# Changing a minibinder against a Gilvimarinus tetratricopeptide repeat protein

The target is a tetratricopeptide repeat protein from Gilvimarinus.

Target sequence: MKKVYILVSLLLFSGCSTQSEKSQVSMLDMMTSADSAYSDGRLGTAETLYLKVLERDPEYTEANLKLGNIYNRQGRLDAAASSYSEILKRNPDDARAWYNLSLTRFYQASATLEQGRHKVNSGSPYYSRLVNLHKYLLEVSSGIGDEENTP

Starting binder: EMTEKDILENPHANFIYQMLLIIAKYGGISEEIFEEYVKLILDSKDEEEFKKYLDEFLSKALPKKDKELKEVYMRVLTKQFNKLKKSL

Structure prediction before any mutation:
């Protein structure tokens, strides 16, 4: 009885450990390939590889961060926001995710105001409200990207 | 010369690119014209060249009735260009 119990326990433990290690190495290999494509500007290839990583771990921080950057570059702002938000589910204190999500929301507001201005009749009293709101949004953006905030 | 990585990760380059992309999308700018002007604007050697190409782009993308908004775009994006140049 002891020998059979030990063998069954060993097989189950060994099987789980081996599968977990292979899965982790595979994701790291895909991340390395994705990061190379990203750095080379091969964004379609990078996107495909990051998505494969996220099939295994939907909240993988670096994959979601880079995928969010790719979606942002492509003007896919809703997808970018979703990618950055996935980081926060596991890492609610990730400063990069909060900054990039907030910046994406700023771009979404800008896009909404541009679209709305083109859709609304210029004789509408709301046309000038859209224009004015847009001007104020752009004016407050002057500090975007600043790392030194010394008065 | 701006690289894809610069546009992806330099906050000043990314900001300029995103504003141009949003303007082009709703301003009826073809993808071909957009890509041409993005390159000219981001690779500008100085503020004078940047303003020239940005003014040309905005004149194509924005109705003449939106002159005040165009002036705000010119001012805000020129500030970001100057910061971009300092960051490089």
């Amino acid at each position: 009885m002891k020998k059979v119990y030990i063998l069954v326990s060993l097989l189950l433990f060994s099987g789980c450990s081996t599968q977990s290690e292979k899965s982790q190495v595979s994701m790291l290999d895909m991340m390395t390939s994705a990061d190379s494509a990203y750095s080379d500007g091969r964004l379609g290839t990078a996107e495909t590889l990051y998505l494969k990583v996220l099939e295994r771990d939907p909240e993988y921080t670096e994959a979601n961060l880079k995928l969010g950057n790719i979606y942002n570059r492509q003007g896919r702002l809703d997808a970018a926001a979703s990618s950055y938000s996935e980081i926060l589910k596991r890492n609610p204190d990730d400063a990069r995710a909060w900054y990039n999500l907030s910046l994406t929301r700023f771009y979404q507001a800008s896009a909404t105001l541009e679209q709305g201005r083109h859709k609304v009749n210029s004789g509408s009293p709301y046309y000038s409200r859209l224009v004015n709101l847009h001007k104020y949004l752009l004016e407050v953006s002057s500090g975007i990207g600043d790392e030194e905030n010394t008065p | 010369e701006m690289t894809e990585k610069d546009i992806l990760e330099n906050p000043h380059a990314n900001f300029i690119y995103q504003m141009l992309l949003i303007i082009a999308k709703y301003g009826g700018i073809s993808e071909e014209i957009f890509e041409e002007y993005v390159k000219l604007i981001l690779d500008s050697k100085d503020e004078e060249e940047f303003k020239k190409y940005l003014d040309e782009f905005l004149s194509k993308a924005l109705p003449k009735k939106d002159k005040e908004l165009k002036e705000v775009y010119m001012r805000v994006l020129t500030k970001q260009f100057n910061k971009l140049k300092k960051s490089l």

All structures and outcomes here come from a structure prediction model, so real binding may differ.

1. Changing the binder with K5P and L69I leaves its ranking about the same. I69 keeps leucine's contacts with target R117, H134 and K135 and adds V131, as suits a similar hydrophobic side chain. In the first helix, K5 only grazes the target and P5 makes no stable contact. The starting binder remains the working design.

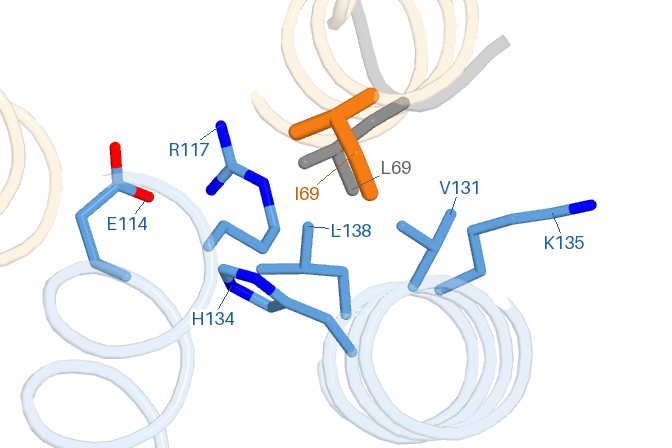
L69I near target R117, V131, H134 and K135, with the old side chain gray, the new one orange and target residues blue. These views use one predicted model apiece and draw its polar contacts as dashes; a bond that most other predictions lack is treated as absent in the text.

2. The E9K mutant is less likely to bind, by the model, and is dropped. Binder E9 rests against target Y38 and hydrogen bonds to it, whereas lysine finds no lasting partner. Binder N14, Y17 and Q18 also lose hydrogen bonds, which suggests that the glutamate helps seat this whole end of the binder.

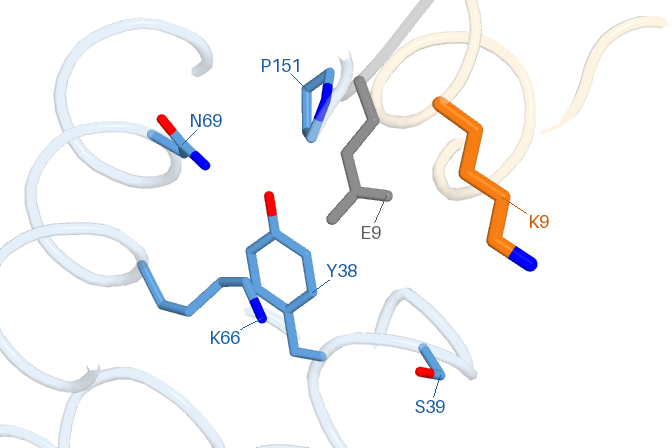
E9K near target Y38, S39, K66 and N69.

3. N14H with Y17E ranks worse and is set aside. H14 touches target N72 and Y107 without the hydrogen bonds that asparagine makes to them. E17 trades tyrosine's hydrogen bonds to target R73 for a salt bridge, and binder E9 loses target Y38. The new charge pair seems not to repay these losses, though neither change can be blamed alone.

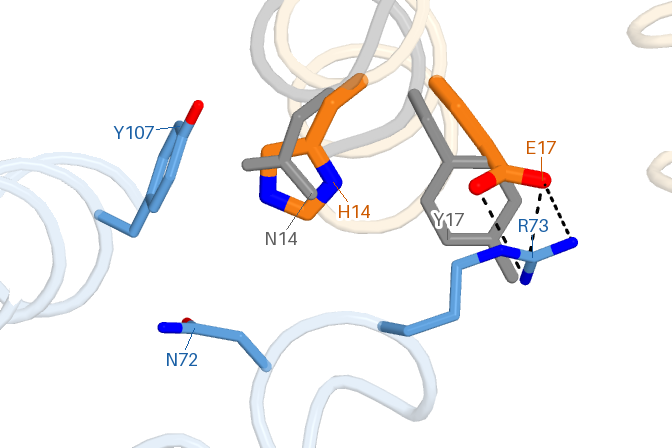
N14H and Y17E with target N72, R73 and Y107.

4. Together, I7L, K65L and L69N make little difference to predicted binding, so the working design stays. L7 meets target R73 as isoleucine does, while loop residue L65 gives up lysine's contacts with target S122 and Y127. Binder N69 replaces hydrophobic packing with a hydrogen bond to target H134, so this position appears to accept a polar side chain too.

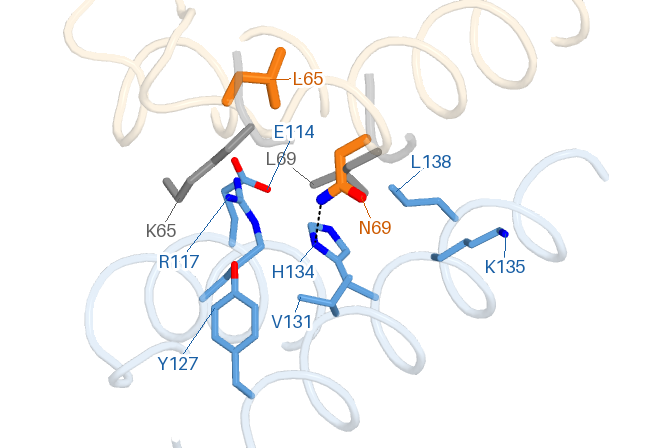
L69N and K65L near target R117, Y127, H134 and K135.

5. The mutant carrying Y17H and K65Y ranks about level with the working design and is not kept. Histidine still lies against target R73 and hydrogen bonds to it, losing only the bond to its backbone. A polar ring may be enough here. Y65 merely brushes target Y127, another sign that lysine's contacts there matter little.

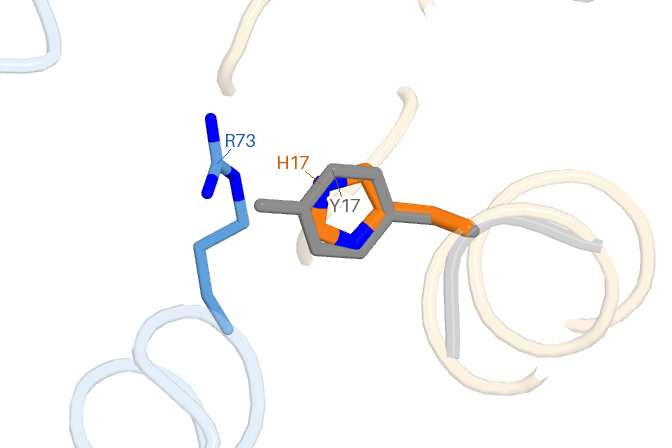
Y17H beside target R73.

6. L8Y, M19I and K83H are predicted to weaken binding greatly and are discarded. Binder L8 nestles among target Y38, L43, N69 and R73. Tyrosine gains a hydrogen bond to R73 but loses L43 and N69, and neighboring E9 lets go of Y38, so the ring may be too bulky. I19 adds contact with target F106, while H83 forfeits lysine's salt bridge to target D146 and hydrogen bond to the S142 backbone. The damage could come from more than one site.

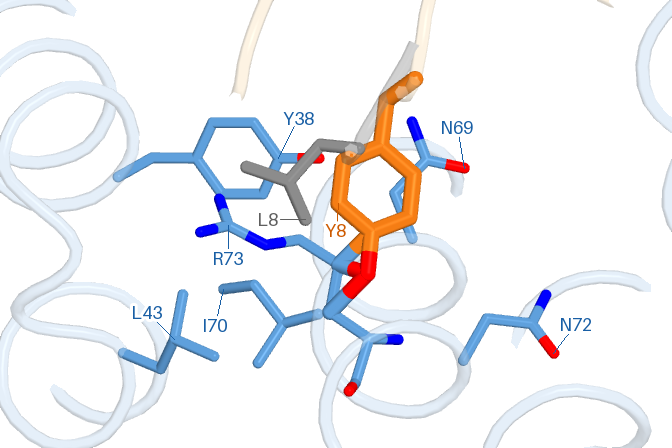
L8Y among target Y38, L43, N69 and R73.

7. With E4I, L8Y and Y17F, the binder ranks worse, and the working design stands. Y8 again misses target L43 and N69, and binder E9 again loses target Y38. The other changes strip polar contacts from target R73: I4 cannot form glutamate's salt bridge, and F17 lacks tyrosine's hydrogen-bonding hydroxyl. Offering this arginine only nonpolar side chains at these positions may add to the cost.

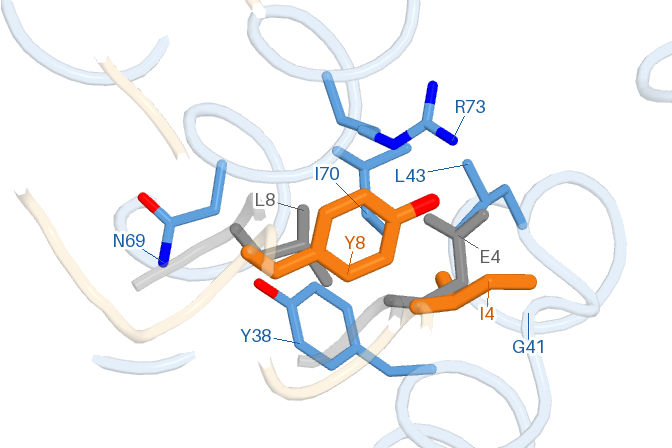
L8Y and E4I near target Y38, G41, L43 and R73.

8. By the model, P11N with F15M is less likely to bind, so the pair is rejected. Binder F15 spreads its ring across target F106, Y107, S141 and I144, but methionine holds only I144. N11 exchanges proline's contact with target G145 for a hydrogen bond to target Y99. Poorer coverage of the largely hydrophobic patch is a plausible cause.

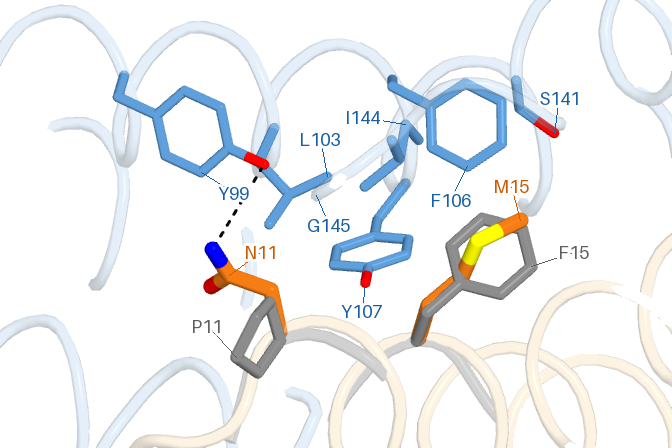
F15M and P11N near target Y99, F106, Y107 and I144.

9. K65A leaves predicted binding essentially unchanged and is not adopted. Alanine loses target S122 and Y127, and neighboring binder D66 moves its salt bridge from target R117 to K135. This single change supports the idea that the lysine is dispensable, perhaps because the loop can find other partners.

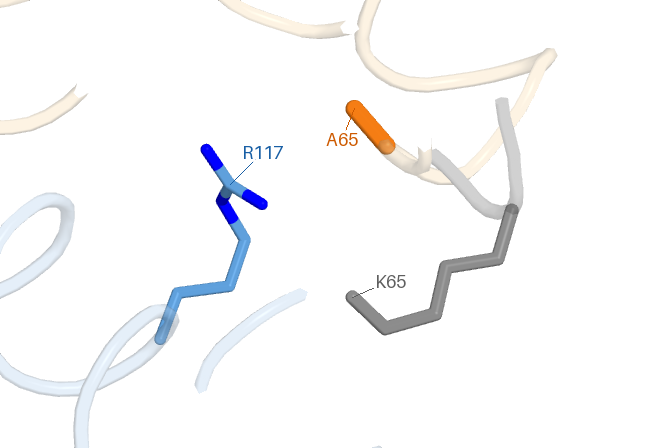
K65A near target R117, with the old binder superimposed on the new pose.

10. The L62N mutant ranks much the same, leaving the working design in place. In the same loop, leucine only skims target E114 and R117, whereas asparagine hydrogen bonds to R117. Binder K65 meanwhile loses target S122 and Y127. An added hydrogen bond does not necessarily bring an overall gain.

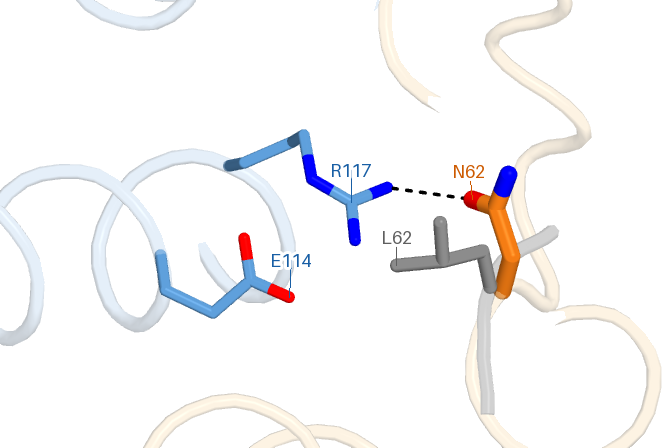
L62N beside target E114 and R117.

11. Combining Y26W, D66I and R75Y makes binding far less likely, by the model, and none is kept. The larger W26 retains target E114, Q115 and H118 but loses A111. I66 gives up aspartate's salt bridge to target R117 and hydrogen bond to Y127, and binder Y75 loses arginine's salt bridge to target E139. Removing these charges may matter, but their effect cannot be separated from the tryptophan's.

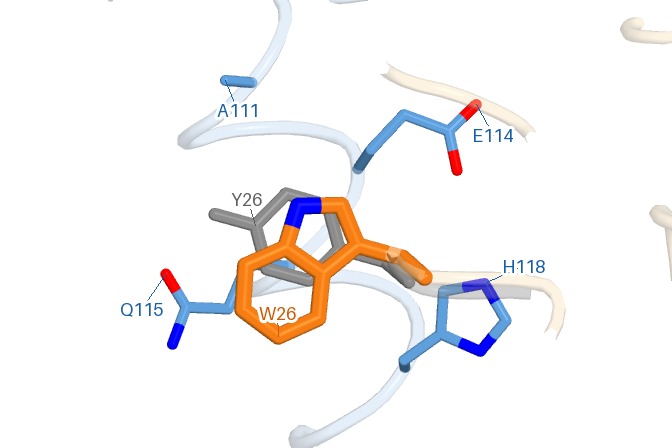
Y26W against target A111, E114, Q115 and H118.

12. L8Y, Y26N and A61H rank far worse and are dropped. The model cannot place this mutant on the target with confidence, so its contacts offer no explanation. In the working design, Y26 covers target A111, E114, Q115 and H118, a surface asparagine is probably too small to span, while A61 just grazes H118. L8Y has also accompanied earlier declines.

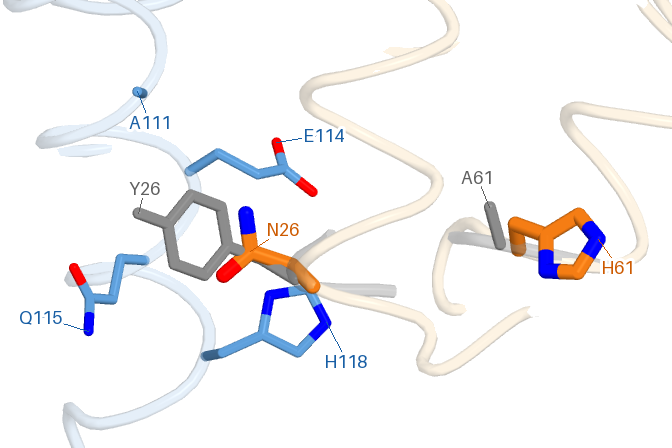
Y26N and A61H near target A111, E114, Q115 and H118.

13. E9D, K65Q and L69A are predicted to weaken binding, so the working design is retained. Aspartate keeps the negative charge but is a carbon shorter and hardly reaches target Y38. A69 loses most of leucine's packing, and Q65 only brushes target Y127. Since position 65 tolerates other substitutions, the shorter side chains at 9 and 69 are the likelier causes.

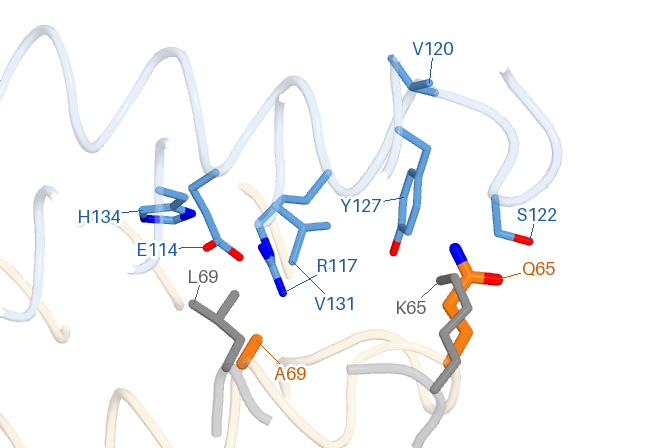
L69A and K65Q near target R117, S122, Y127 and H134.

14. The mutant with P11I, F15M and I22V ranks worse and is discarded. I11 gains contact with target L103, I144 and E148. However, M15 again misses target F106, and the smaller V22 loses target Y107 and S110. Extra packing at the start of the second helix apparently fails to offset thinner packing further along it.

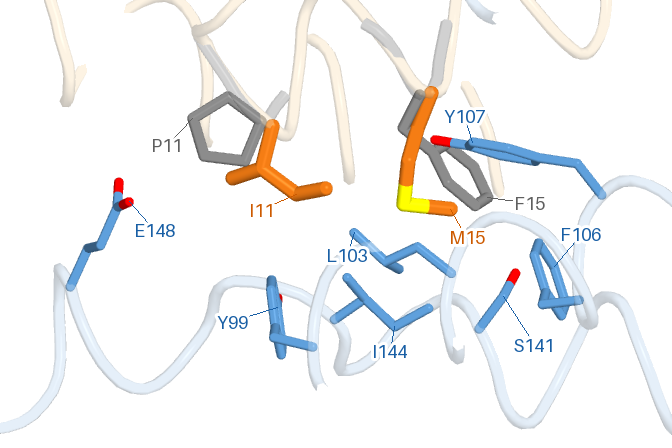
F15M and P11I near target L103, F106, Y107 and I144.

15. Predicted binding weakens sharply with N14W, K65I and V72L, which are not carried forward. Binder L72 keeps valine's contacts with target K135, L138 and E139, and I65 sits at a tolerant position. Suspicion therefore falls on W14, which replaces asparagine's hydrogen bonds to target N72 and Y107 with bulk. Binder E9 also loses target Y38, as it does in the mutant containing N14H.

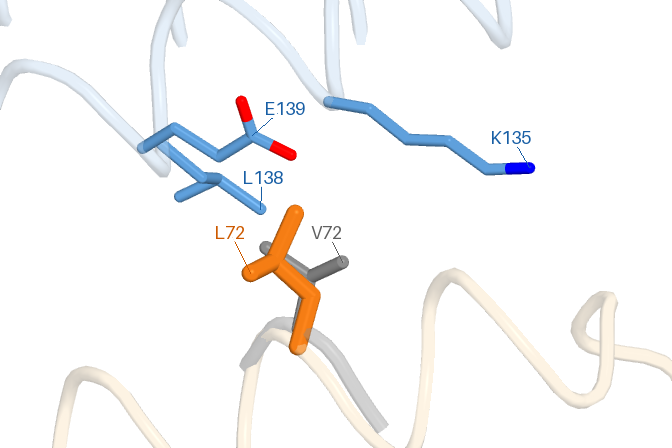
V72L against target K135, L138 and E139.

16. The Q18M mutant is more likely to bind, by the model, and becomes the working design. Glutamine hydrogen bonds to the side chain and backbone of target N72. Methionine gives up those bonds but still rests on N72 and Y107. The contacts alone do not explain the gain, though a flexible nonpolar side chain may be easier to bury here than an amide, which must shed its water.

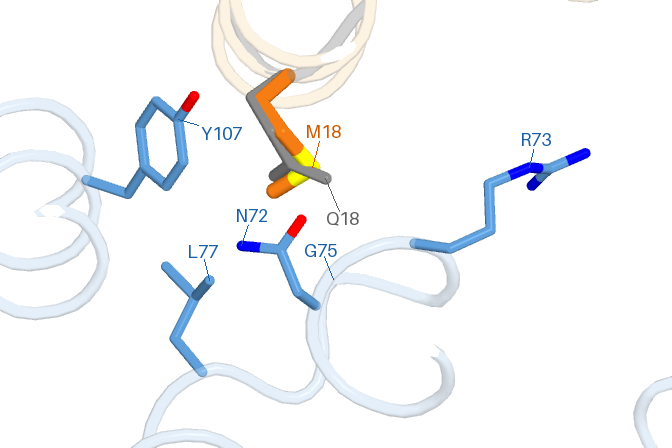
Q18M near target N72, R73, L77 and Y107.

17. Adding L8M and F15Y ranks better, and both join the working design. In the Q18M background, L8 touches target Y38, N69 and R73, and the longer, unbranched methionine also reaches L43 and I70. Y15 keeps a ring against target F106, S141 and I144 and adds a hydrogen bond to S141. Both changes look like closer fits, and either could supply the gain.

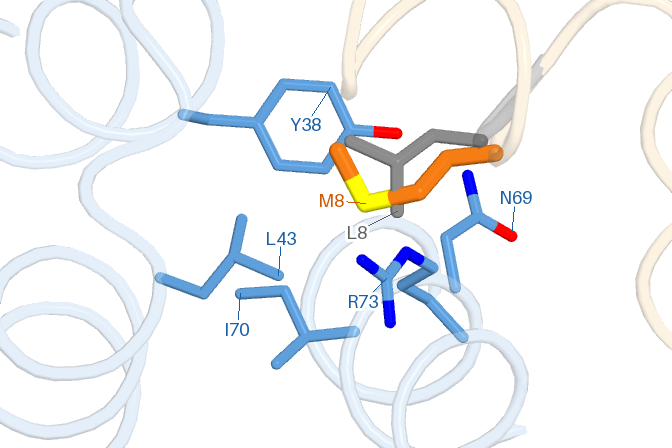
L8M among target Y38, L43, N69, I70 and R73.

18. M19L, I41L and L62I are predicted to strengthen binding further and are kept. L19 holds target F106 and exchanges Y107 for L138, settling between hydrophobic side chains. Binder position 41 has no stable target contact before or after, and I62 only grazes target R117. M19L is the most direct explanation, although the others could act through the binder's fold.

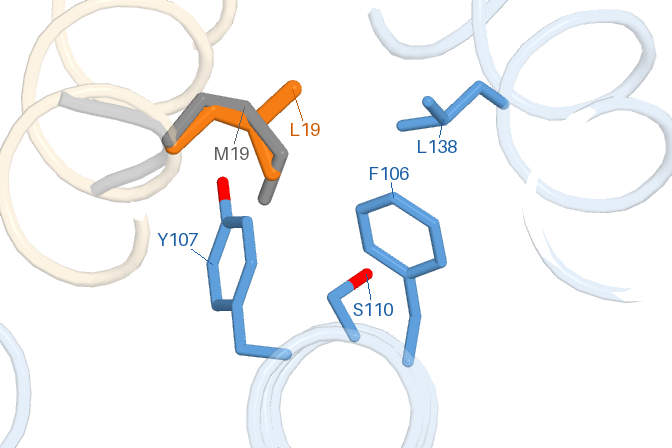
M19L near target F106, Y107, S110 and L138.

The best design overall carries L8M, F15Y, Q18M, M19L, I41L and L62I, and ranks far better than the starting binder, with a confidently predicted interface.

Final binder: EMTEKDIMENPHANYIYMLLLIIAKYGGISEEIFEEYVKLLLDSKDEEEFKKYLDEFLSKAIPKKDKELKEVYMRVLTKQFNKLKKSL

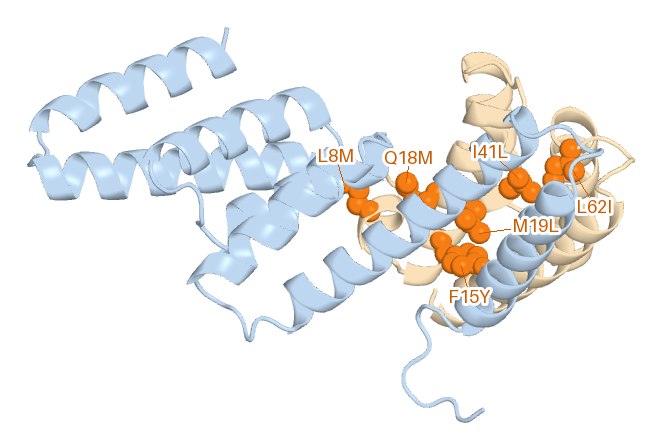
The final complex, with the target pale blue, the binder pale orange and side chains that differ from the start as orange spheres.

The predictions favor a well-packed, mostly hydrophobic face on the binder's second helix. That means an aromatic ring at 15, with tyrosine able to bond to target S141, methionine at 18 against target N72 and Y107, and leucine at 19 against target F106 and L138. Binder I22 and Y26 extend this face toward target H118. In the first helix, flexible methionine at 8 suits the pocket around target L43 and I70.

Around this core, the predictions favor keeping specific polar contacts: binder E9 with target Y38, binder N14 with target N72 and Y107, and a hydrogen-bonding ring at 17 with target R73. The salt bridges from binder D66, R75 and K83 to target R117, E139 and D146 also seem worth keeping, though none is changed alone. Binder positions 62 and 65 are more forgiving, and 69 accepts isoleucine or asparagine.

The clearest change to avoid is lysine at 9. On evidence from combined changes, the model also disfavors aspartate at 9, tyrosine at 8, bulky rings at 14, methionine at 15, smaller side chains at 22, and tryptophan or asparagine at 26.